The surface this binder covers is a helical stretch of Cse2/CasB, a type I-E CRISPR-associated protein from Alphaproteobacteria, together with an adjoining loop and the start of the chain. Exposed tryptophan, valine and proline side chains lie there among arginines and glutamates. The binder is a nanobody of 119 residues, numbered sequentially along its chain.

The target sequence is: MPSSQQADNPGVIALRAAGEIGRLGTGELAELRRARVLAEIPAYWRVTVRAGVPETEDWQAILRIFSILTPRGAPEERKPLHDKARPWGAVLCDGGDLGWRAEGETPKPRLLSEARLAQLLAARGAMRRTLMIRAARMLAATRNPGDGVNVAQIAWSLIAPDRPEIIARDYYHRLDRPTRTVNEETPANG

The starting nanobody is: EVQLVESGGGLVQPGGSLRLSCAASGRLSDYKFIGWFRQAPGQEREFVALILMASSKTDYSDSAKGRFTISRDNAKNTVYLQMNSLKPEDTGVYFCAARARSNRNGYYWGQGTQVTVSS

The predicted pose of the binder on its target:
Amino acid sequence: MPSSQQADNPGVIALRAAGEIGRLGTGELAELRRARVLAEIPAYWRVTVRAGVPETEDWQAILRIFSILTPRGAPEERKPLHDKARPWGAVLCDGGDLGWRAEGETPKPRLLSEARLAQLLAARGAMRRTLMIRAARMLAATRNPGDGVNVAQIAWSLIAPDRPEIIARDYYHRLDRPTRTVNEETPANG
Amino acid sequence: EVQLVESGGGLVQPGGSLRLSCAASGRLSDYKFIGWFRQAPGQEREFVALILMASSKTDYSDSAKGRFTISRDNAKNTVYLQMNSLKPEDTGVYFCAARARSNRNGYYWGQGTQVTVSS
Repeated sequence: MPSSQQADNPGVIALRAAGEIGRLGTGELAELRRARVLAEIPAYWRVTVRAGVPETEDWQAILRIFSILTPRGAPEERKPLHDKARPWGAVLCDGGDLGWRAEGETPKPRLLSEARLAQLLAARGAMRRTLMIRAARMLAATRNPGDGVNVAQIAWSLIAPDRPEIIARDYYHRLDRPTRTVNEETPANG
Repeated sequence: EVQLVESGGGLVQPGGSLRLSCAASGRLSDYKFIGWFRQAPGQEREFVALILMASSKTDYSDSAKGRFTISRDNAKNTVYLQMNSLKPEDTGVYFCAARARSNRNGYYWGQGTQVTVSS
């Protein structure tokens, strides 16, 4: 075995890490959620070794976000956190609410305002990690437990922050597509 | 530079005991954690136990709880895995793994020691 472990693709590492965190017992998950320093929690090291997670501040923030977003409850009852059909940008708009929309012109607040989104996407380093964690806490407070999110995009947002257009595109795509039209079928007719 | 040498493996009957040793280079305080993983043929390497060097907090897999104990001897720079009530499903190569406190990235692994529990 080499003396250092390196995975090439942050998305693959993220999927593994989200899976490992999802299999933690309720006590272990609670410890990760409230820890001031993740490295003081033994389960953190079990996750990092199993998933091949690099020891960087960005990855510590990513694992904290996954711990915040992983549903409470017994691991056998949890739905997987990762859902490729729920882009990070979209959930920053709709707060994880698939039924989110401004029906009848009574708009619900977005999870992040456009100004807050711009602030997040421009931020780098410690500030970006702080704003990403804050967004995760806001998301966890508003979404249904068990609704997923694309965890690879969360990881990429911290590892490669210079690609903000993907998040912005998904955010505005969601903003422009109200859920109301999903419930109204248009027959192919005939 | 970081070296981990496992020893103490062998052949044992079900219900028996073994003590594995992981001799680490330098001092144990130079590490963030030291732990044990195992691999049966054709299987992925699985977590068994680990101990944090700063706090001595431990973690065990479900299969190890109640049967295995991880411990340390700072004077000998060695971490032990006491394995009691061994079962055939504990058979495999046991690897010591560690993370150094230094700026070096990655995880260090020993060469492994074979444990065989034969009925």

Every structure here is computed, and every effect on binding is judged from those models rather than measured. Each candidate is built on the working design, the best so far, and compared with it.

Tyr107, in the binder's CDR3, lies against target Thr48 and Val49 and hydrogen-bonds to Thr48 and the Val53 backbone. Should we expect Tyr107Asp to keep, gain or lose binding? It is predicted to gain a great deal, and becomes the working design. Aspartate only grazes target Gln5 and Val49, so the contacts do not explain the gain.

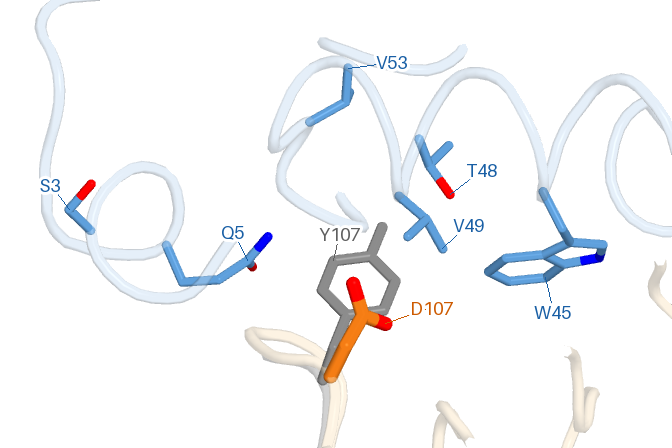
Tyr107Asp near target Thr48, Val49 and Val53, with the old side chain gray, the new one orange and target residues blue. Dashes in these pictures mark polar contacts in a single prediction; only those that persist from model to model count as bonds in the text.

Lys32, in CDR1, rests on target Trp45 and forms a salt bridge with Glu55. Does Lys32Arg compromise predicted binding? No, it improves it, and is carried forward. Arginine keeps the same partners, while binder Arg104 gains a salt bridge to Glu55 and binder Arg99 trades its own for a hydrogen bond to the target's Val53 backbone. The broader guanidinium group may organize this charged cluster better.

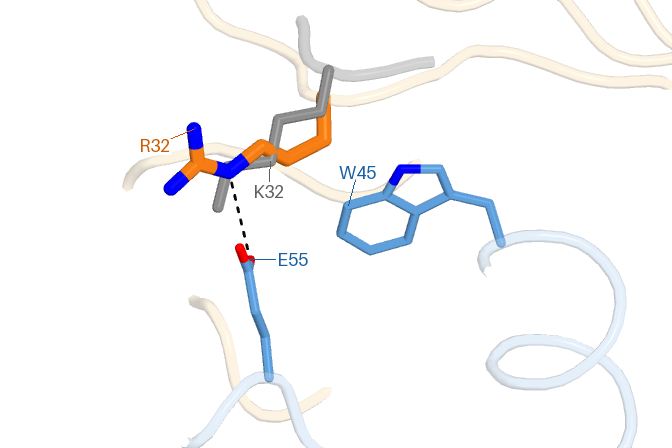
Lys32Arg beside target Trp45 and Glu55.

Arg104, in CDR3, meets target Glu55 through packing, a salt bridge and a hydrogen bond between backbones. Does Arg104Lys weaken or strengthen modelled binding? Neither, and the working design stays. Lysine loses the salt bridge but keeps the rest, which suggests that this ion pair is dispensable.

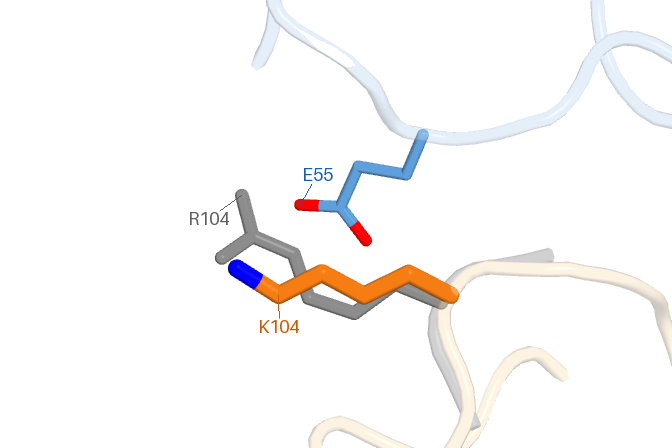
Arg104Lys beside target Glu55.

Asp59, in CDR2, touches target Pro42 and pairs with Arg46, though it sits near the like charge of Glu28. What should we expect of Asp59Leu? A large predicted loss. The model cannot place the binder reliably, perhaps because this design depends on the bridge to Arg46.

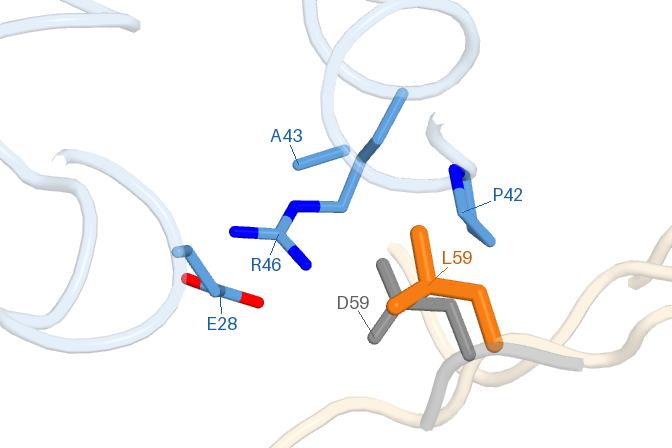
Asp59Leu among target Glu28, Pro42, Ala43 and Arg46.

Does combining Asp59Leu with Arg104Lys, at the binder's links to target Arg46 and Glu55, compromise predicted binding? Yes, severely. Again no dependable arrangement emerges. Leucine alone does the same, so lysine evidently offers no rescue.

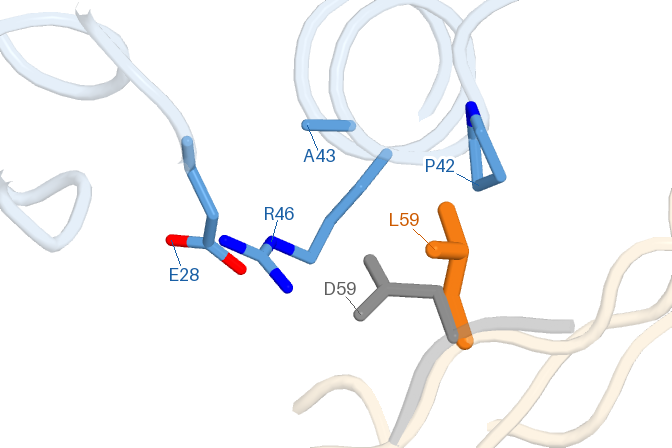
Asp59Leu, laid onto the earlier design's pose, with target Glu28, Pro42 and Arg46.

Phe33, in CDR1, lies against target Trp45 and Val49. Does Phe33Leu weaken or strengthen binding in the model? It weakens it greatly. Leucine reaches both residues, but binder Leu52 loses target Glu40, and binder Arg104 loses its packing and salt bridge with Glu55. The larger, flat ring probably seats the binder in a way that supports these other contacts.

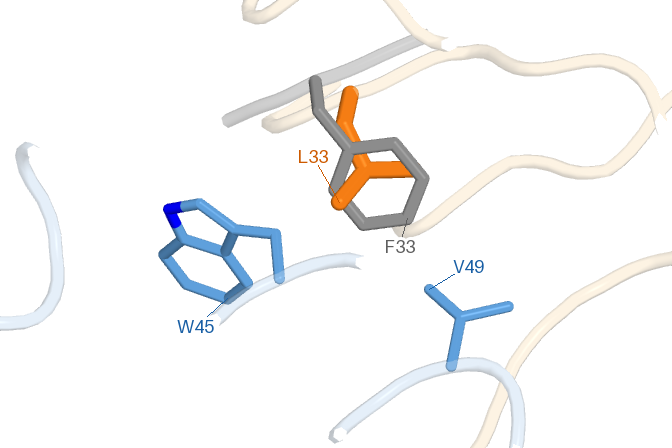
Phe33Leu against target Trp45 and Val49.

Leu52, in CDR2, covers target Glu40, Pro42 and Trp45, while Tyr108, in CDR3, has no steady partner. Is Leu52Met with Tyr108Phe likely to keep, gain or lose binding? It is likely to lose some. Methionine keeps the same neighbors and phenylalanine just brushes target Gln5. A more flexible chain at 52 might cost something, but the two effects cannot be separated.

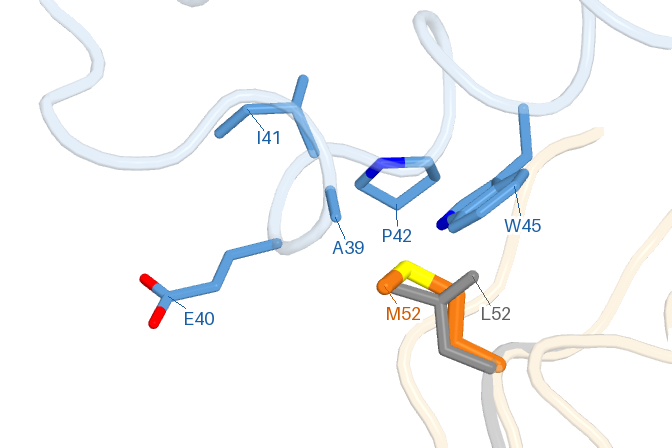
Leu52Met near target Glu40, Pro42 and Trp45.

Asp107 in the working design only skims target Thr48 and Val49. Does Asp107Val compromise predicted binding? Yes, it does. Valine settles against Val49, yet this hydrophobic contact apparently fails to replace what aspartate offers.

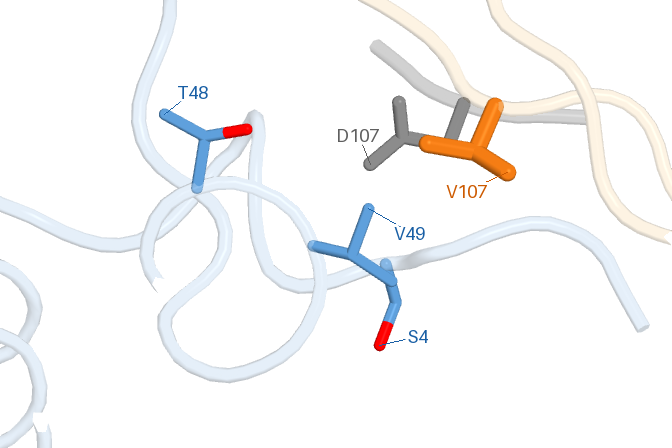
Asp107Val near target Thr48 and Val49.

Leu50, in CDR2, spans target Pro42, Trp45 and Arg46, and binder Asp59 shares Pro42 and bridges to Arg46. Does Leu50Val with Asp59Ile weaken or strengthen predicted binding? It weakens it greatly. The binder shifts: Val50 holds only Trp45, and Ile59 meets target Glu40 and Pro42. Binder Lys57 gains a bridge to Glu40, but Arg32 loses Trp45 and Glu55, and Phe33 loses Val49. Releasing Arg46 at both positions may let the binder slide, though neither substitution is tested alone.

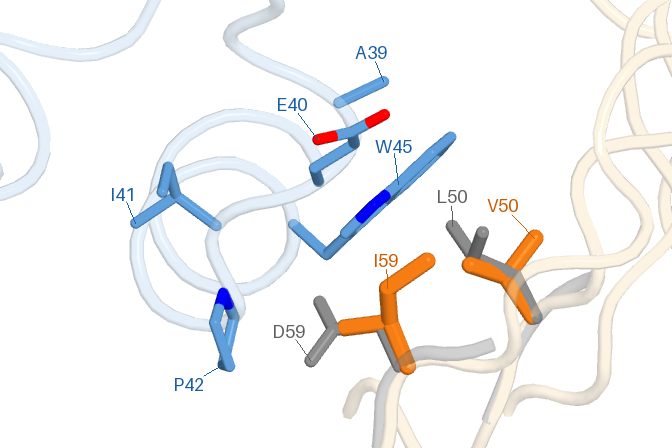
Leu50Val and Asp59Ile, with the old binder laid onto the new pose, near target Glu40, Pro42 and Trp45.

Back at binder Asp107, with its light touch on target Thr48 and Val49, would Asp107Gln keep, gain or lose binding? A loss is expected. Glutamine lies against Val49 and hydrogen-bonds to its backbone, while binder Lys57 loses target Pro42. Tyrosine, valine and glutamine all make more contact than aspartate and fare worse, so a short, negatively charged side chain may be what suits this spot.

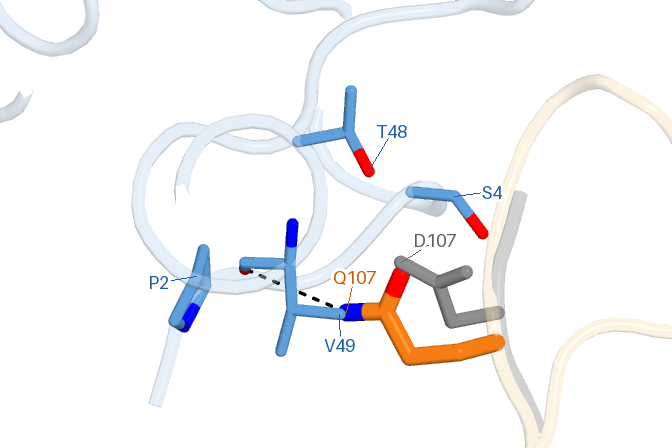
Asp107Gln near target Thr48 and Val49.

Binder Arg32 rests on target Trp45 and pairs with Glu55. Does Arg32Thr compromise modelled binding? Yes, by a wide margin. Threonine still meets Trp45 but loses Glu55, presumably lacking both the reach and the charge of arginine or lysine.

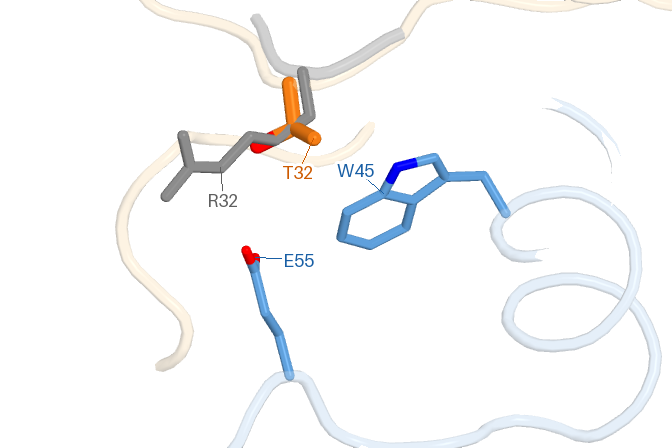
Arg32Thr beside target Trp45 and Glu55.

Gly106, in CDR3, scarcely reaches target Ser4, and binder Asp59 still meets target Pro42 and Arg46. Does Asp59Leu with Gly106Tyr weaken or strengthen predicted binding? It strengthens it, and both substitutions enter the working design. Tyr106 lies against target Gln5 and Gln6, Leu59 covers Pro42, Ala43 and Arg46, and binder Asp107 closes on Val49. Since Asp59Leu alone fares badly, tyrosine makes the difference, perhaps by adding an anchor that lets leucine settle. Whether leucine then beats aspartate is untested.

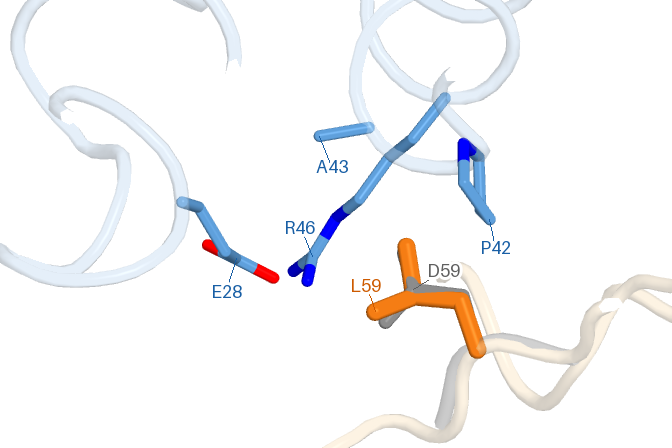
Asp59Leu among target Glu28, Pro42, Ala43 and Arg46.

Binder Leu52 covers target Glu40, Pro42 and Trp45, and Tyr106 meets Gln5 and Gln6. What do we expect from Leu52Ile with Tyr106Thr? A large predicted loss, with no trustworthy placement of the binder. Removing the ring may leave Leu59 unsupported again, but isoleucine's different branching could also contribute.

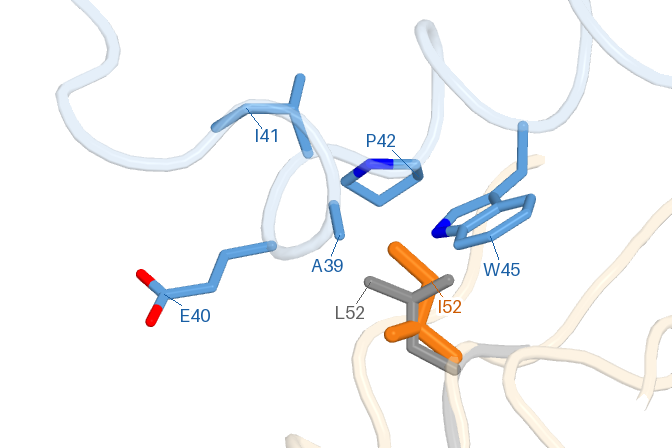
Leu52Ile, laid onto the earlier design's pose, near target Glu40, Pro42 and Trp45.

Binder Arg32 and Leu52 both touch target Trp45, the first also bridging to Glu55 and the second reaching Glu40 and Pro42. Does Arg32Glu with Leu52Gln compromise predicted binding? Yes, severely, and the model finds no convincing complex. Glutamate would face a like charge, and glutamine would bring a polar group to a largely hydrophobic patch. Either could be responsible.

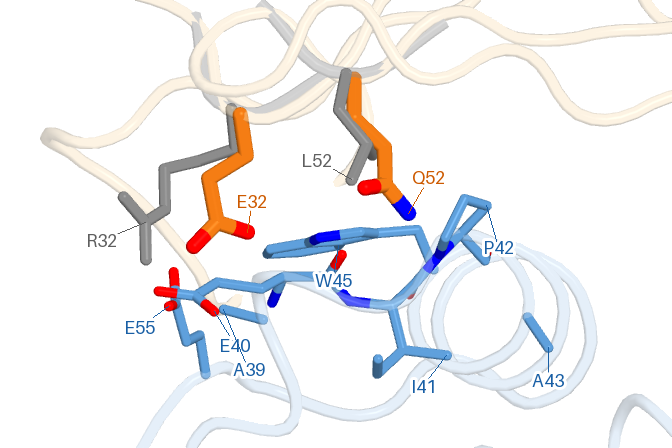
Arg32Glu and Leu52Gln, laid onto the earlier design's pose, with target Pro42, Trp45 and Glu55.

Binder Arg104 still holds target Glu55 by both side chain and backbone. Does Arg104Ile weaken or strengthen binding in the model? It weakens it greatly, leaving the binder's position uncertain. Since lysine was tolerated earlier, this site seems to need a long, positive side chain, and branched isoleucine may also disturb the backbone hydrogen bond.

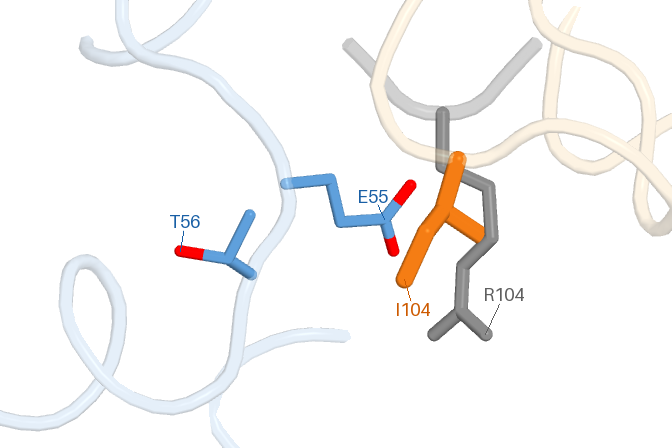
Arg104Ile near target Glu55 and Thr56.

Asn105, in CDR3, leans on target Pro54. Is Asn105Thr expected to keep, gain or lose binding? It is likely to keep it, and the working design is unchanged. Threonine makes only faint contact with Pro54, and binder Arg104 loses its bridge to Glu55, again suggesting that this pair can be spared.

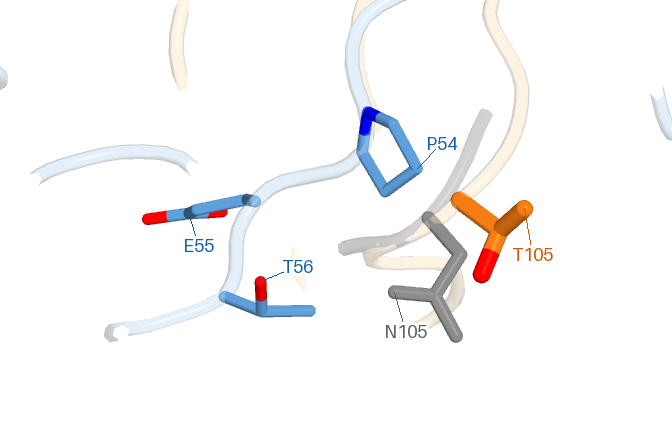
Asn105Thr near target Pro54, Glu55 and Thr56.

The best design overall carries Lys32Arg, Asp59Leu, Gly106Tyr and Tyr107Asp. It is predicted to bind far better than the starting nanobody, with a confidently modelled interface.

Its sequence is: EVQLVESGGGLVQPGGSLRLSCAASGRLSDYRFIGWFRQAPGQEREFVALILMASSKTLYSDSAKGRFTISRDNAKNTVYLQMNSLKPEDTGVYFCAARARSNRNYDYWGQGTQVTVSS

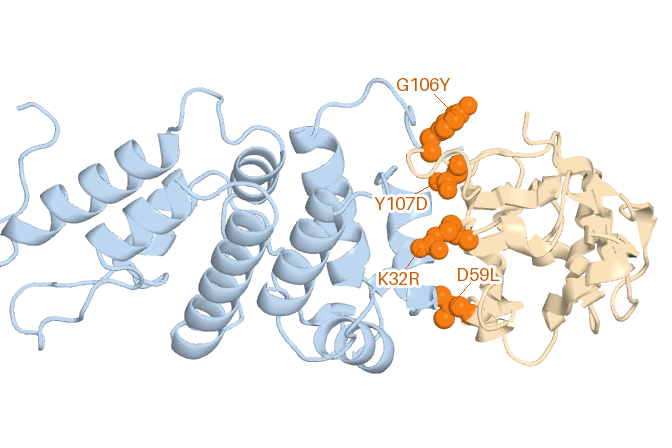
The final complex, with the target pale blue, the binder pale orange and the side chains that differ from the start as orange spheres.

What, then, does this target want? The predictions favor hydrophobic cover over its Pro42, Trp45 and Val49, supplied by the binder's aromatic Phe33 and by Leu50 and Leu52, although those leucines are only ever changed alongside other positions. Framework residues Phe37, Phe47 and Trp109 extend that cover but are never varied. Facing target Glu55, the models favor long, positive side chains: arginine at binder position 32, and arginine or lysine at 104. Toward target Gln5 and Gln6 they favor tyrosine at binder position 106, at least when 59 is leucine. Position 107 does best with aspartate, and 105 accepts asparagine or threonine.

The predictions argue against shrinking the binder's Phe33, putting short, uncharged residues opposite target Glu55, giving up binder Asp59 without Tyr106 in place, and trading binder Asp107 for a residue merely because it touches more of the target.